Biochemist: The target is a four helix bundle protein from a Planctomycetota bacterium.

Target sequence: MRFEELRVWQEARKLVRDVHVALKHLRNDAGLGDQMRRAAISVVSNIAEGNDRGTSREFRQFLIIARGSCGELRAQLYVASDLGYLDEGRFTELTTQASVLSKMLSAFIASLTKQ

Starting binder: MPETRAEKKVRNDALLKKNLAKFAAVAAKLKKAGPGQPKYRRKLLRIRDKTETAIARLKVSNDLLKMEEEAAQ

Predicted complex (target, then binder):
């Protein structure tokens, strides 16, 4: 299966785009913004690489890394909101996306563990 | 009698539609609930979390069905 066909990958891709849009006007803290973009891209990249490795064991390993990056992004969204970089609407949208994606990664990992 | 992949997909999509609607309704109720309603807010947050989990599991179930379908060919 191509990773582009997986909803978990498509959701991660959408999260990268939405994080970028939310942060593209941010001028004063390139450090946090860069970290958030890297964490979001790490989710997308690890899902794709895990799928393309071709075994359930390797896919599971990369999904665990992706889930870690998704958790990192979730934490950074709270920090960005606290510092006034995200309005409440953007914060709610992005944290919901990250929360659902983290739960998808957990469900996928659990399904691969049964093998 | 085991459910077919096609039947499971139809069921998953119907449940996704239902849970997405429930999530939107709970989110609207949370937006209206004030800080003076802590028990009501906690109830709504619990429902939201369960609904998010259900949505996530249904989306992953659809991915697994697609992977199984391709492997069967």

Structural biologist: All structures and binding effects here are computed rather than measured, and they may be mistaken.

Biochemist: Take E52→M, in the binder's second helix. My colleague expects weaker binding than with the starting design, our current lead. Is that so?

Structural biologist: E52 has no dependable contacts, because the lead has no reliable placement on the target. Your colleague is right: predicted binding weakens. The variant is also unsettled, so contacts cannot explain why.

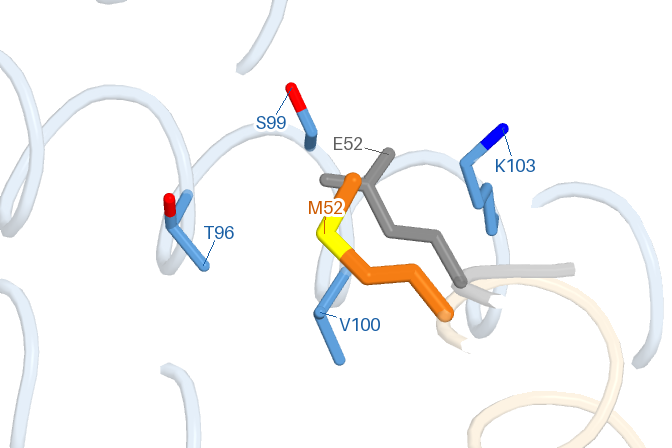
E52→M near target T96, S99, V100 and K103, with the old side chain gray, the new one orange and target residues blue. These views use one predicted model apiece and draw its polar contacts as dashes; the description keeps to bonds found in a majority of the models.

Biochemist: Describe how D63→G, on the same helix, compares with the current lead.

Structural biologist: D63 has no known partner either. Predicted binding is weaker, and the placement stays uncertain. Glycine tends to loosen helices, which might contribute.

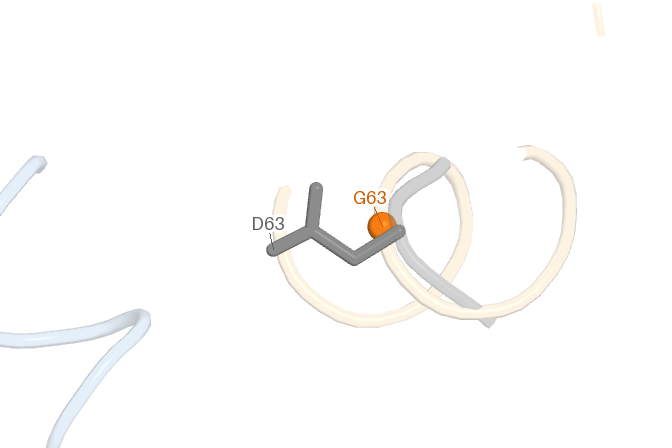
D63→G, with the old binder overlaid on the new pose and no target residue close enough to draw.

Biochemist: Is A56→I, also in helix 2, bad news for predicted binding?

Structural biologist: What A56 touches is unclear. Yes, modelled binding suffers. No clear interface emerges, though branched isoleucine generally suits a helix less well than alanine.

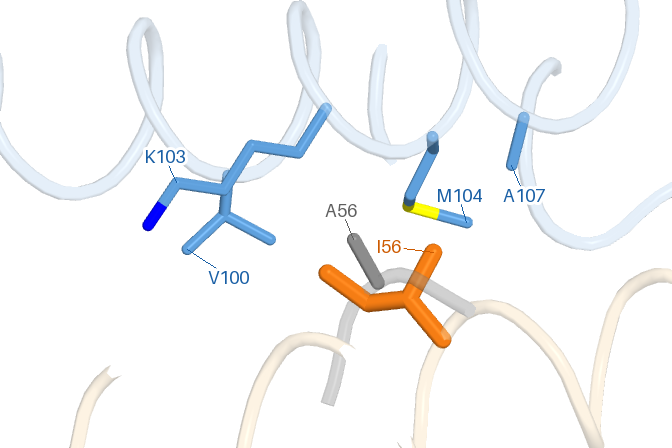
A56→I near target V100, K103, M104 and A107.

Biochemist: My colleague suspects L64→I, further along that helix, weakens modelled binding. Does it?

Structural biologist: L64's partners are undetermined. No, predicted binding is comparable. Size and hydrophobicity are preserved, but with neither design settled on the target, this says little.

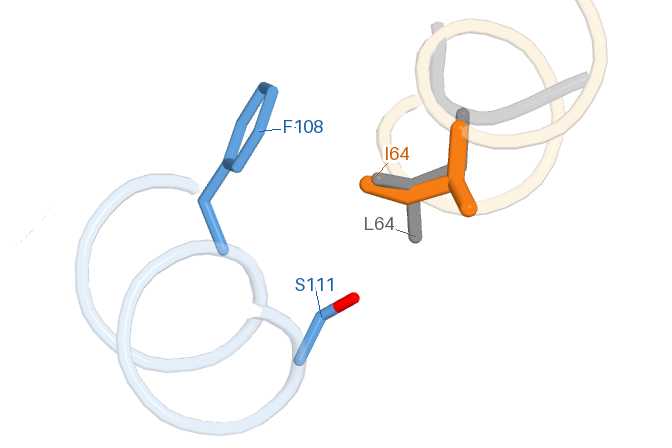
L64→I near target F108 and S111.

Biochemist: How does D63→K compare with the current lead?

Structural biologist: From that same unplaced aspartate, the change gives weaker computed binding. It reverses the charge, but there are no trustworthy contacts to account for the drop.

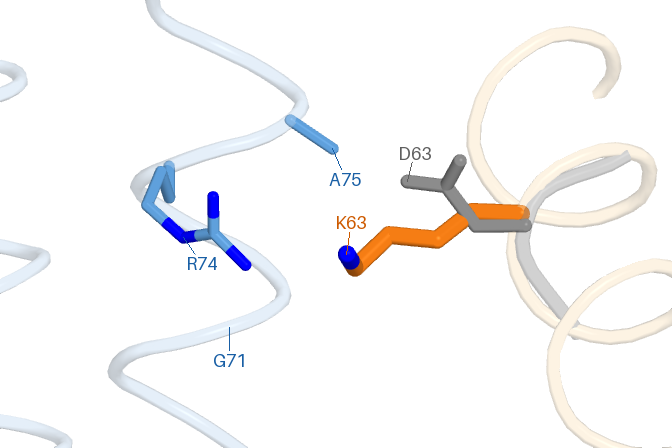
D63→K near target G71, R74 and A75, with the old binder overlaid on the new pose.

Biochemist: Does A56→Y spell trouble?

Structural biologist: A56 still has no assigned neighbours. Yes, binding is expected to suffer. The aromatic ring brings no definite docking position, leaving the cause open.

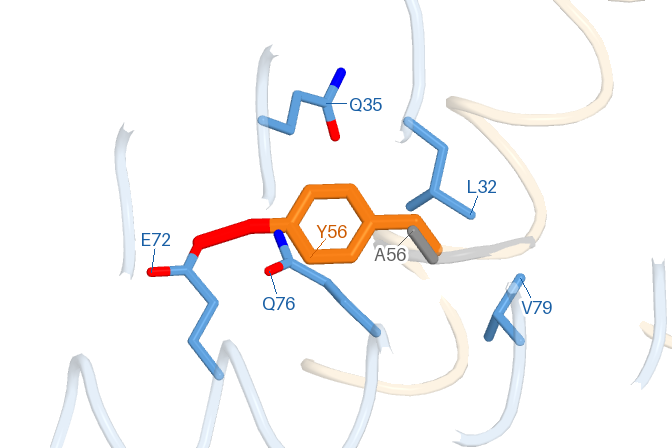
A56→Y near target L32, Q35, E72, Q76 and V79, with the old binder overlaid on the new pose.

Biochemist: In the binder's first helix, is my colleague right that F23→Y is predicted to bind more poorly?

Structural biologist: F23 cannot yet be paired with any target residue. No, the prediction is about level. The mutation adds only a hydroxyl, and the placement remains doubtful.

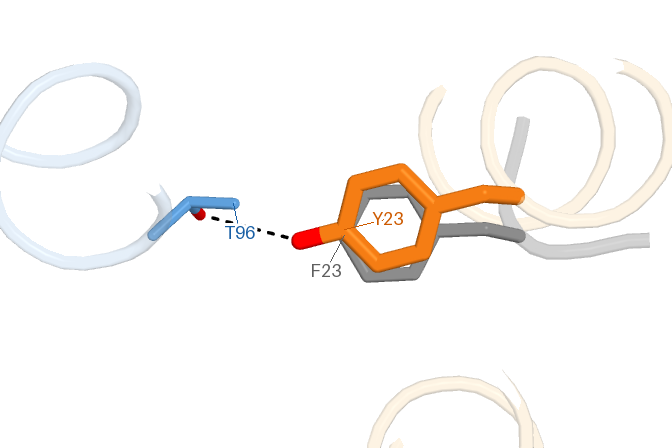
F23→Y near target T96.

Biochemist: Describe the A56→Q variant against the current lead.

Structural biologist: The alanine's contacts remain unknown, and the variant is predicted to bind more weakly, again without a settled position. Hydrophobic, aromatic and polar replacements all fare worse, so small size may matter here.

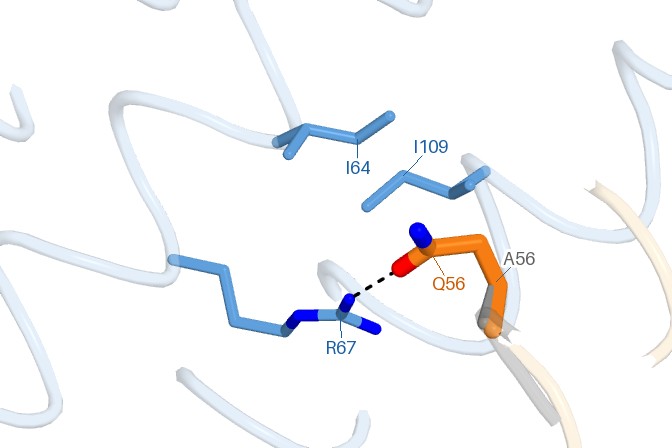
A56→Q near target I64, R67 and I109, with the old binder overlaid on the new pose.

Biochemist: Is L20→Y, in helix 1, bad for computed binding?

Structural biologist: L20 has no established contact. No, predicted binding rises greatly, and this becomes the current lead. The binder now has a defined position, yet Y20 makes no consistent contact with the target, so contacts don't explain the gain. Perhaps it changes how the binder's helices sit together.

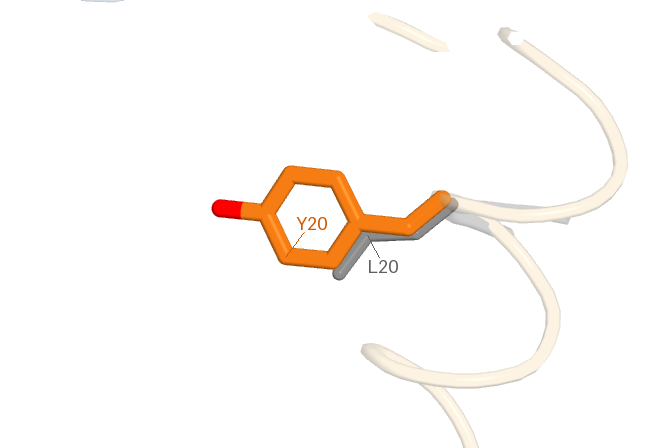
L20→Y, with no target residue close enough to draw.

Biochemist: With Y20 carried forward, my colleague thinks R57→K in helix 2 weakens predicted binding. True?

Structural biologist: R57 only grazes the target's A107. Yes, modelled binding is weaker. Lysine keeps the charge and the same marginal contact, so the interface offers no evident reason.

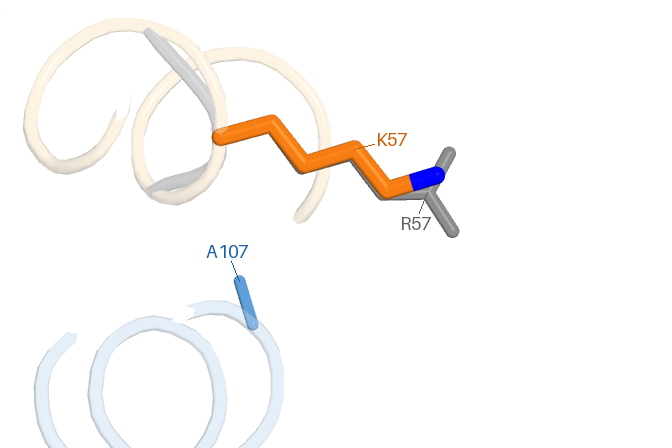
R57→K beside target A107.

Biochemist: How does E52→W compare?

Structural biologist: In the current lead, E52 hydrogen-bonds to the target's S99, rests against V100 and K103, and forms a salt bridge with that lysine. The variant is predicted to bind far more weakly, and its placement becomes unreliable. Tryptophan is probably too bulky and nonpolar for this partly charged patch.

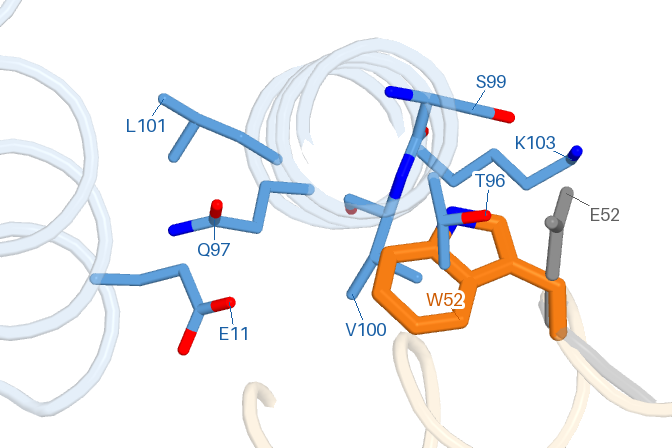
E52→W near target S99, V100 and K103, with the variant overlaid on the earlier design's pose.

Biochemist: Does L64→S hurt?

Structural biologist: L64 lies against the target's F108 and S111. Yes, computed binding suffers badly, and the binder loses its defined position. Small, polar serine presumably cannot cover the phenylalanine ring as leucine does.

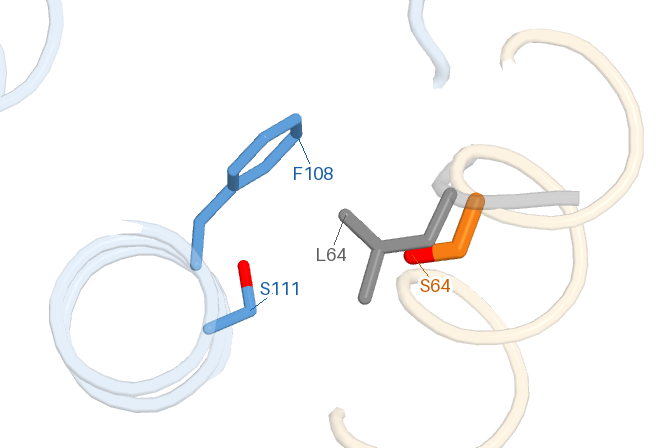
L64→S near target F108 and S111.

Biochemist: My colleague expects poorer binding from D63→W. Do the predictions agree?

Structural biologist: D63 nestles against the target's L6, R7 and F108, and hydrogen-bonds to the backbone of R7 and V8. They agree: modelled binding is much weaker, with no dependable docking. The aspartate likely caps the exposed backbone NH groups where a target helix begins, which tryptophan cannot do.

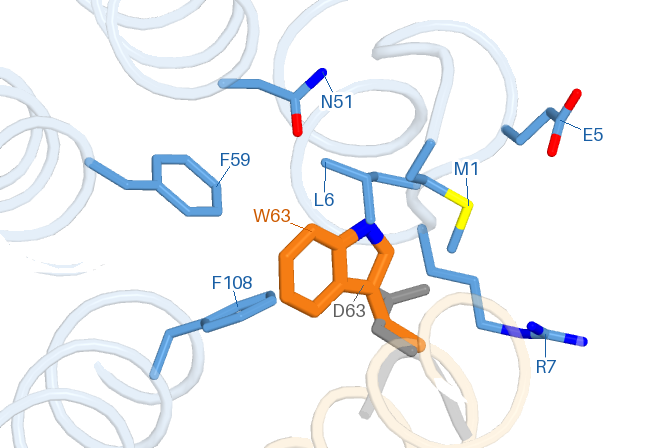
D63→W near target L6, R7 and F108, with the variant overlaid on the earlier design's pose.

Biochemist: Describe how D63→E fares.

Structural biologist: It replaces the same aspartate, bonded to the target's R7 and V8 backbone. Predicted binding is far weaker, and the placement is again uncertain. Glutamate keeps the charge but is one carbon longer, so exact reach seems essential. That also fits the earlier results with glycine and lysine.

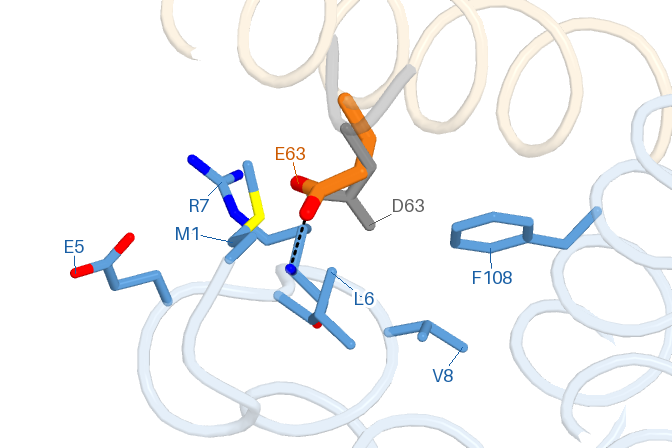
D63→E near target L6, R7, V8 and F108.

Biochemist: Is L64→W bad news?

Structural biologist: This is the leucine on the target's F108 and S111. Yes, modelled binding falls sharply, and no clear arrangement survives. Since serine also fares badly and isoleucine was neutral earlier, the spot appears to suit a medium-sized hydrophobic side chain.

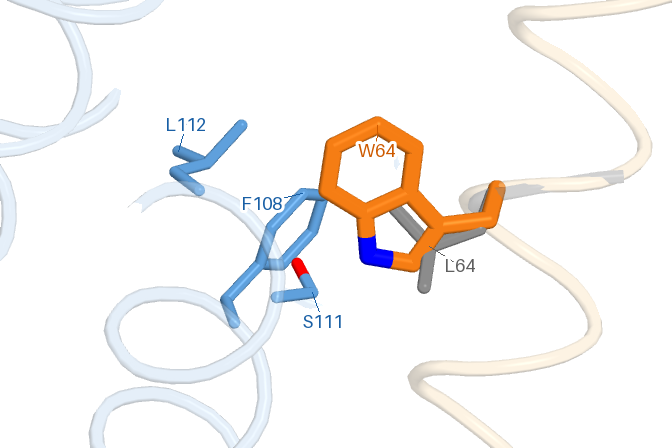
L64→W near target F108, S111 and L112, with the variant overlaid on the earlier design's pose.

Biochemist: Near the end of helix 2, is E70→A predicted to bind more poorly, as my colleague believes?

Structural biologist: E70 touches the target's M1 and hydrogen-bonds to its backbone, while sitting near the like-charged E5. No, predicted binding is stronger, and this becomes the current lead. A70 still touches M1, without the hydrogen bond. The binder's K66 gains a bond to the backbone of target E5, while its M67 loses contact with M1. Relieving the charge repulsion plausibly outweighs those losses.

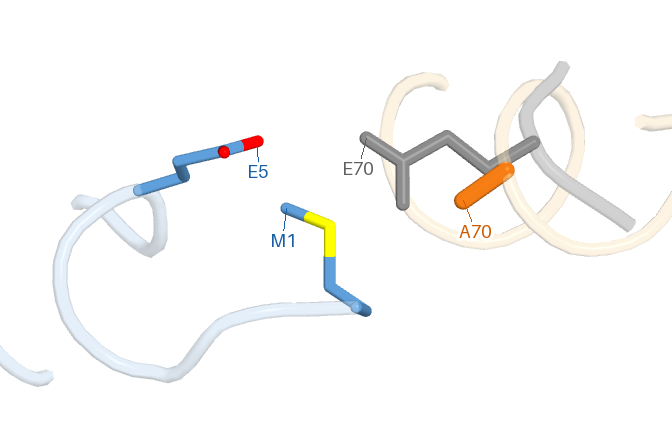
E70→A near target M1 and E5.

Biochemist: With Y20 and A70 in place, how does E52→K compare?

Structural biologist: E52 still touches the target's V100, bonds to S99 and pairs with K103. The variant is expected to bind far more weakly. K52 stays against V100 and K103 but loses the hydrogen bond and salt bridge, while the binder's T53 picks up a hydrogen bond to K103. Putting a positive charge beside that lysine is a likely cause.

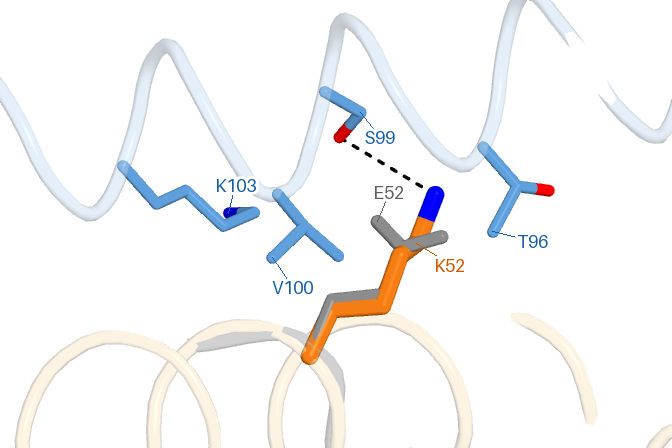
E52→K near target T96, S99, V100 and K103.

Biochemist: Does K59→L, in the binder's helix 2, harm modelled binding?

Structural biologist: K59 lies against the target's R7 and M104 and forms a salt bridge with E11. No, predicted binding rises greatly, making this the current lead. L59 keeps the R7 and M104 contacts and gives up the salt bridge. Leucine probably suits the methionine and the arginine's hydrocarbon stem better, and removes a positive charge from beside R7.

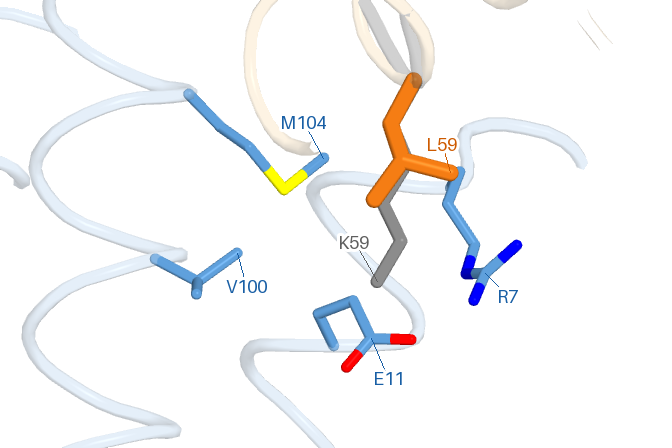
K59→L near target R7, E11, V100 and M104.

Biochemist: On that lead, my colleague thinks E52→N weakens predicted binding. Is it so?

Structural biologist: E52 retains its bond to the target's S99, its salt bridge with K103 and its contact with V100. No, computed binding is comparable, so the lead stands. N52 touches V100 and K103 without either polar link, and the binder's T53 again bonds to K103. The salt bridge therefore looks dispensable, at least with L59 present. The trouble with methionine, tryptophan and lysine may instead be bulk, greasiness or positive charge.

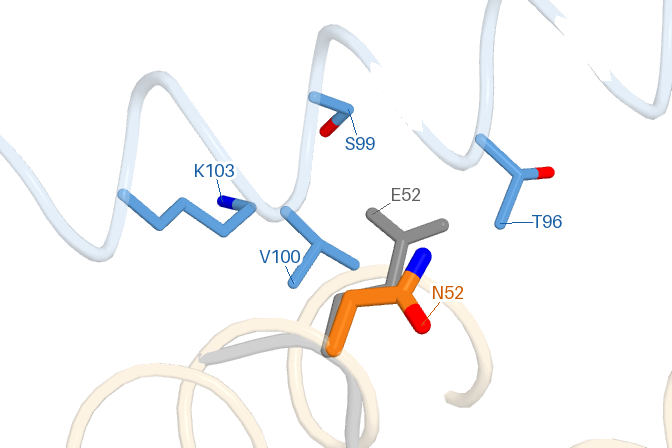
E52→N near target T96, S99, V100 and K103.

Biochemist: Which design is best overall?

Structural biologist: The one carrying L20→Y, E70→A and K59→L. It is predicted to bind far better than the start, with a well-defined interface.

Final binder: MPETRAEKKVRNDALLKKNYAKFAAVAAKLKKAGPGQPKYRRKLLRIRDKTETAIARLLVSNDLLKMEEAAAQ

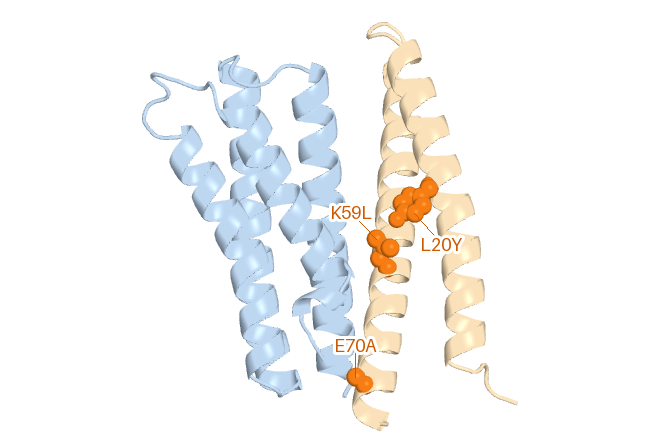
The final complex, with the target pale blue, the binder pale orange and side chains that differ from the start as orange spheres.

Biochemist: What does this target want from a binder?

Structural biologist: The predictions favor a helix laying hydrophobic side chains across the target's M104, A107 and F108. The binder's L59, V60, L64 and M67 form that surface, with M67 also reaching the target's L6 and F59, although V60 and M67 were never varied. Leucine is favored over lysine at 59, and position 64 prefers leucine's size to serine or tryptophan. Alanine is favored at 56, against target K103 and M104, though its replacements were all tried before the binder had a defined position.

The most exacting polar position appears to be D63, whose short side chain meets the backbone of target R7 and V8. Binder D49 and E52 pair with target K103, but asparagine also serves at 52. Position 70 favors alanine over an acid near target E5, while binder K66 bonds to that residue's backbone. In helix 1, F23 rests on target T96, and tyrosine is favored at 20. It hydrogen-bonds to target R7 in the final model, although its benefit appears before that bond does.

The predictions argue against like charges near the target's K103, R7 and E5, bulky side chains at binder positions 52, 56 and 64, and replacing D63, even with glutamate.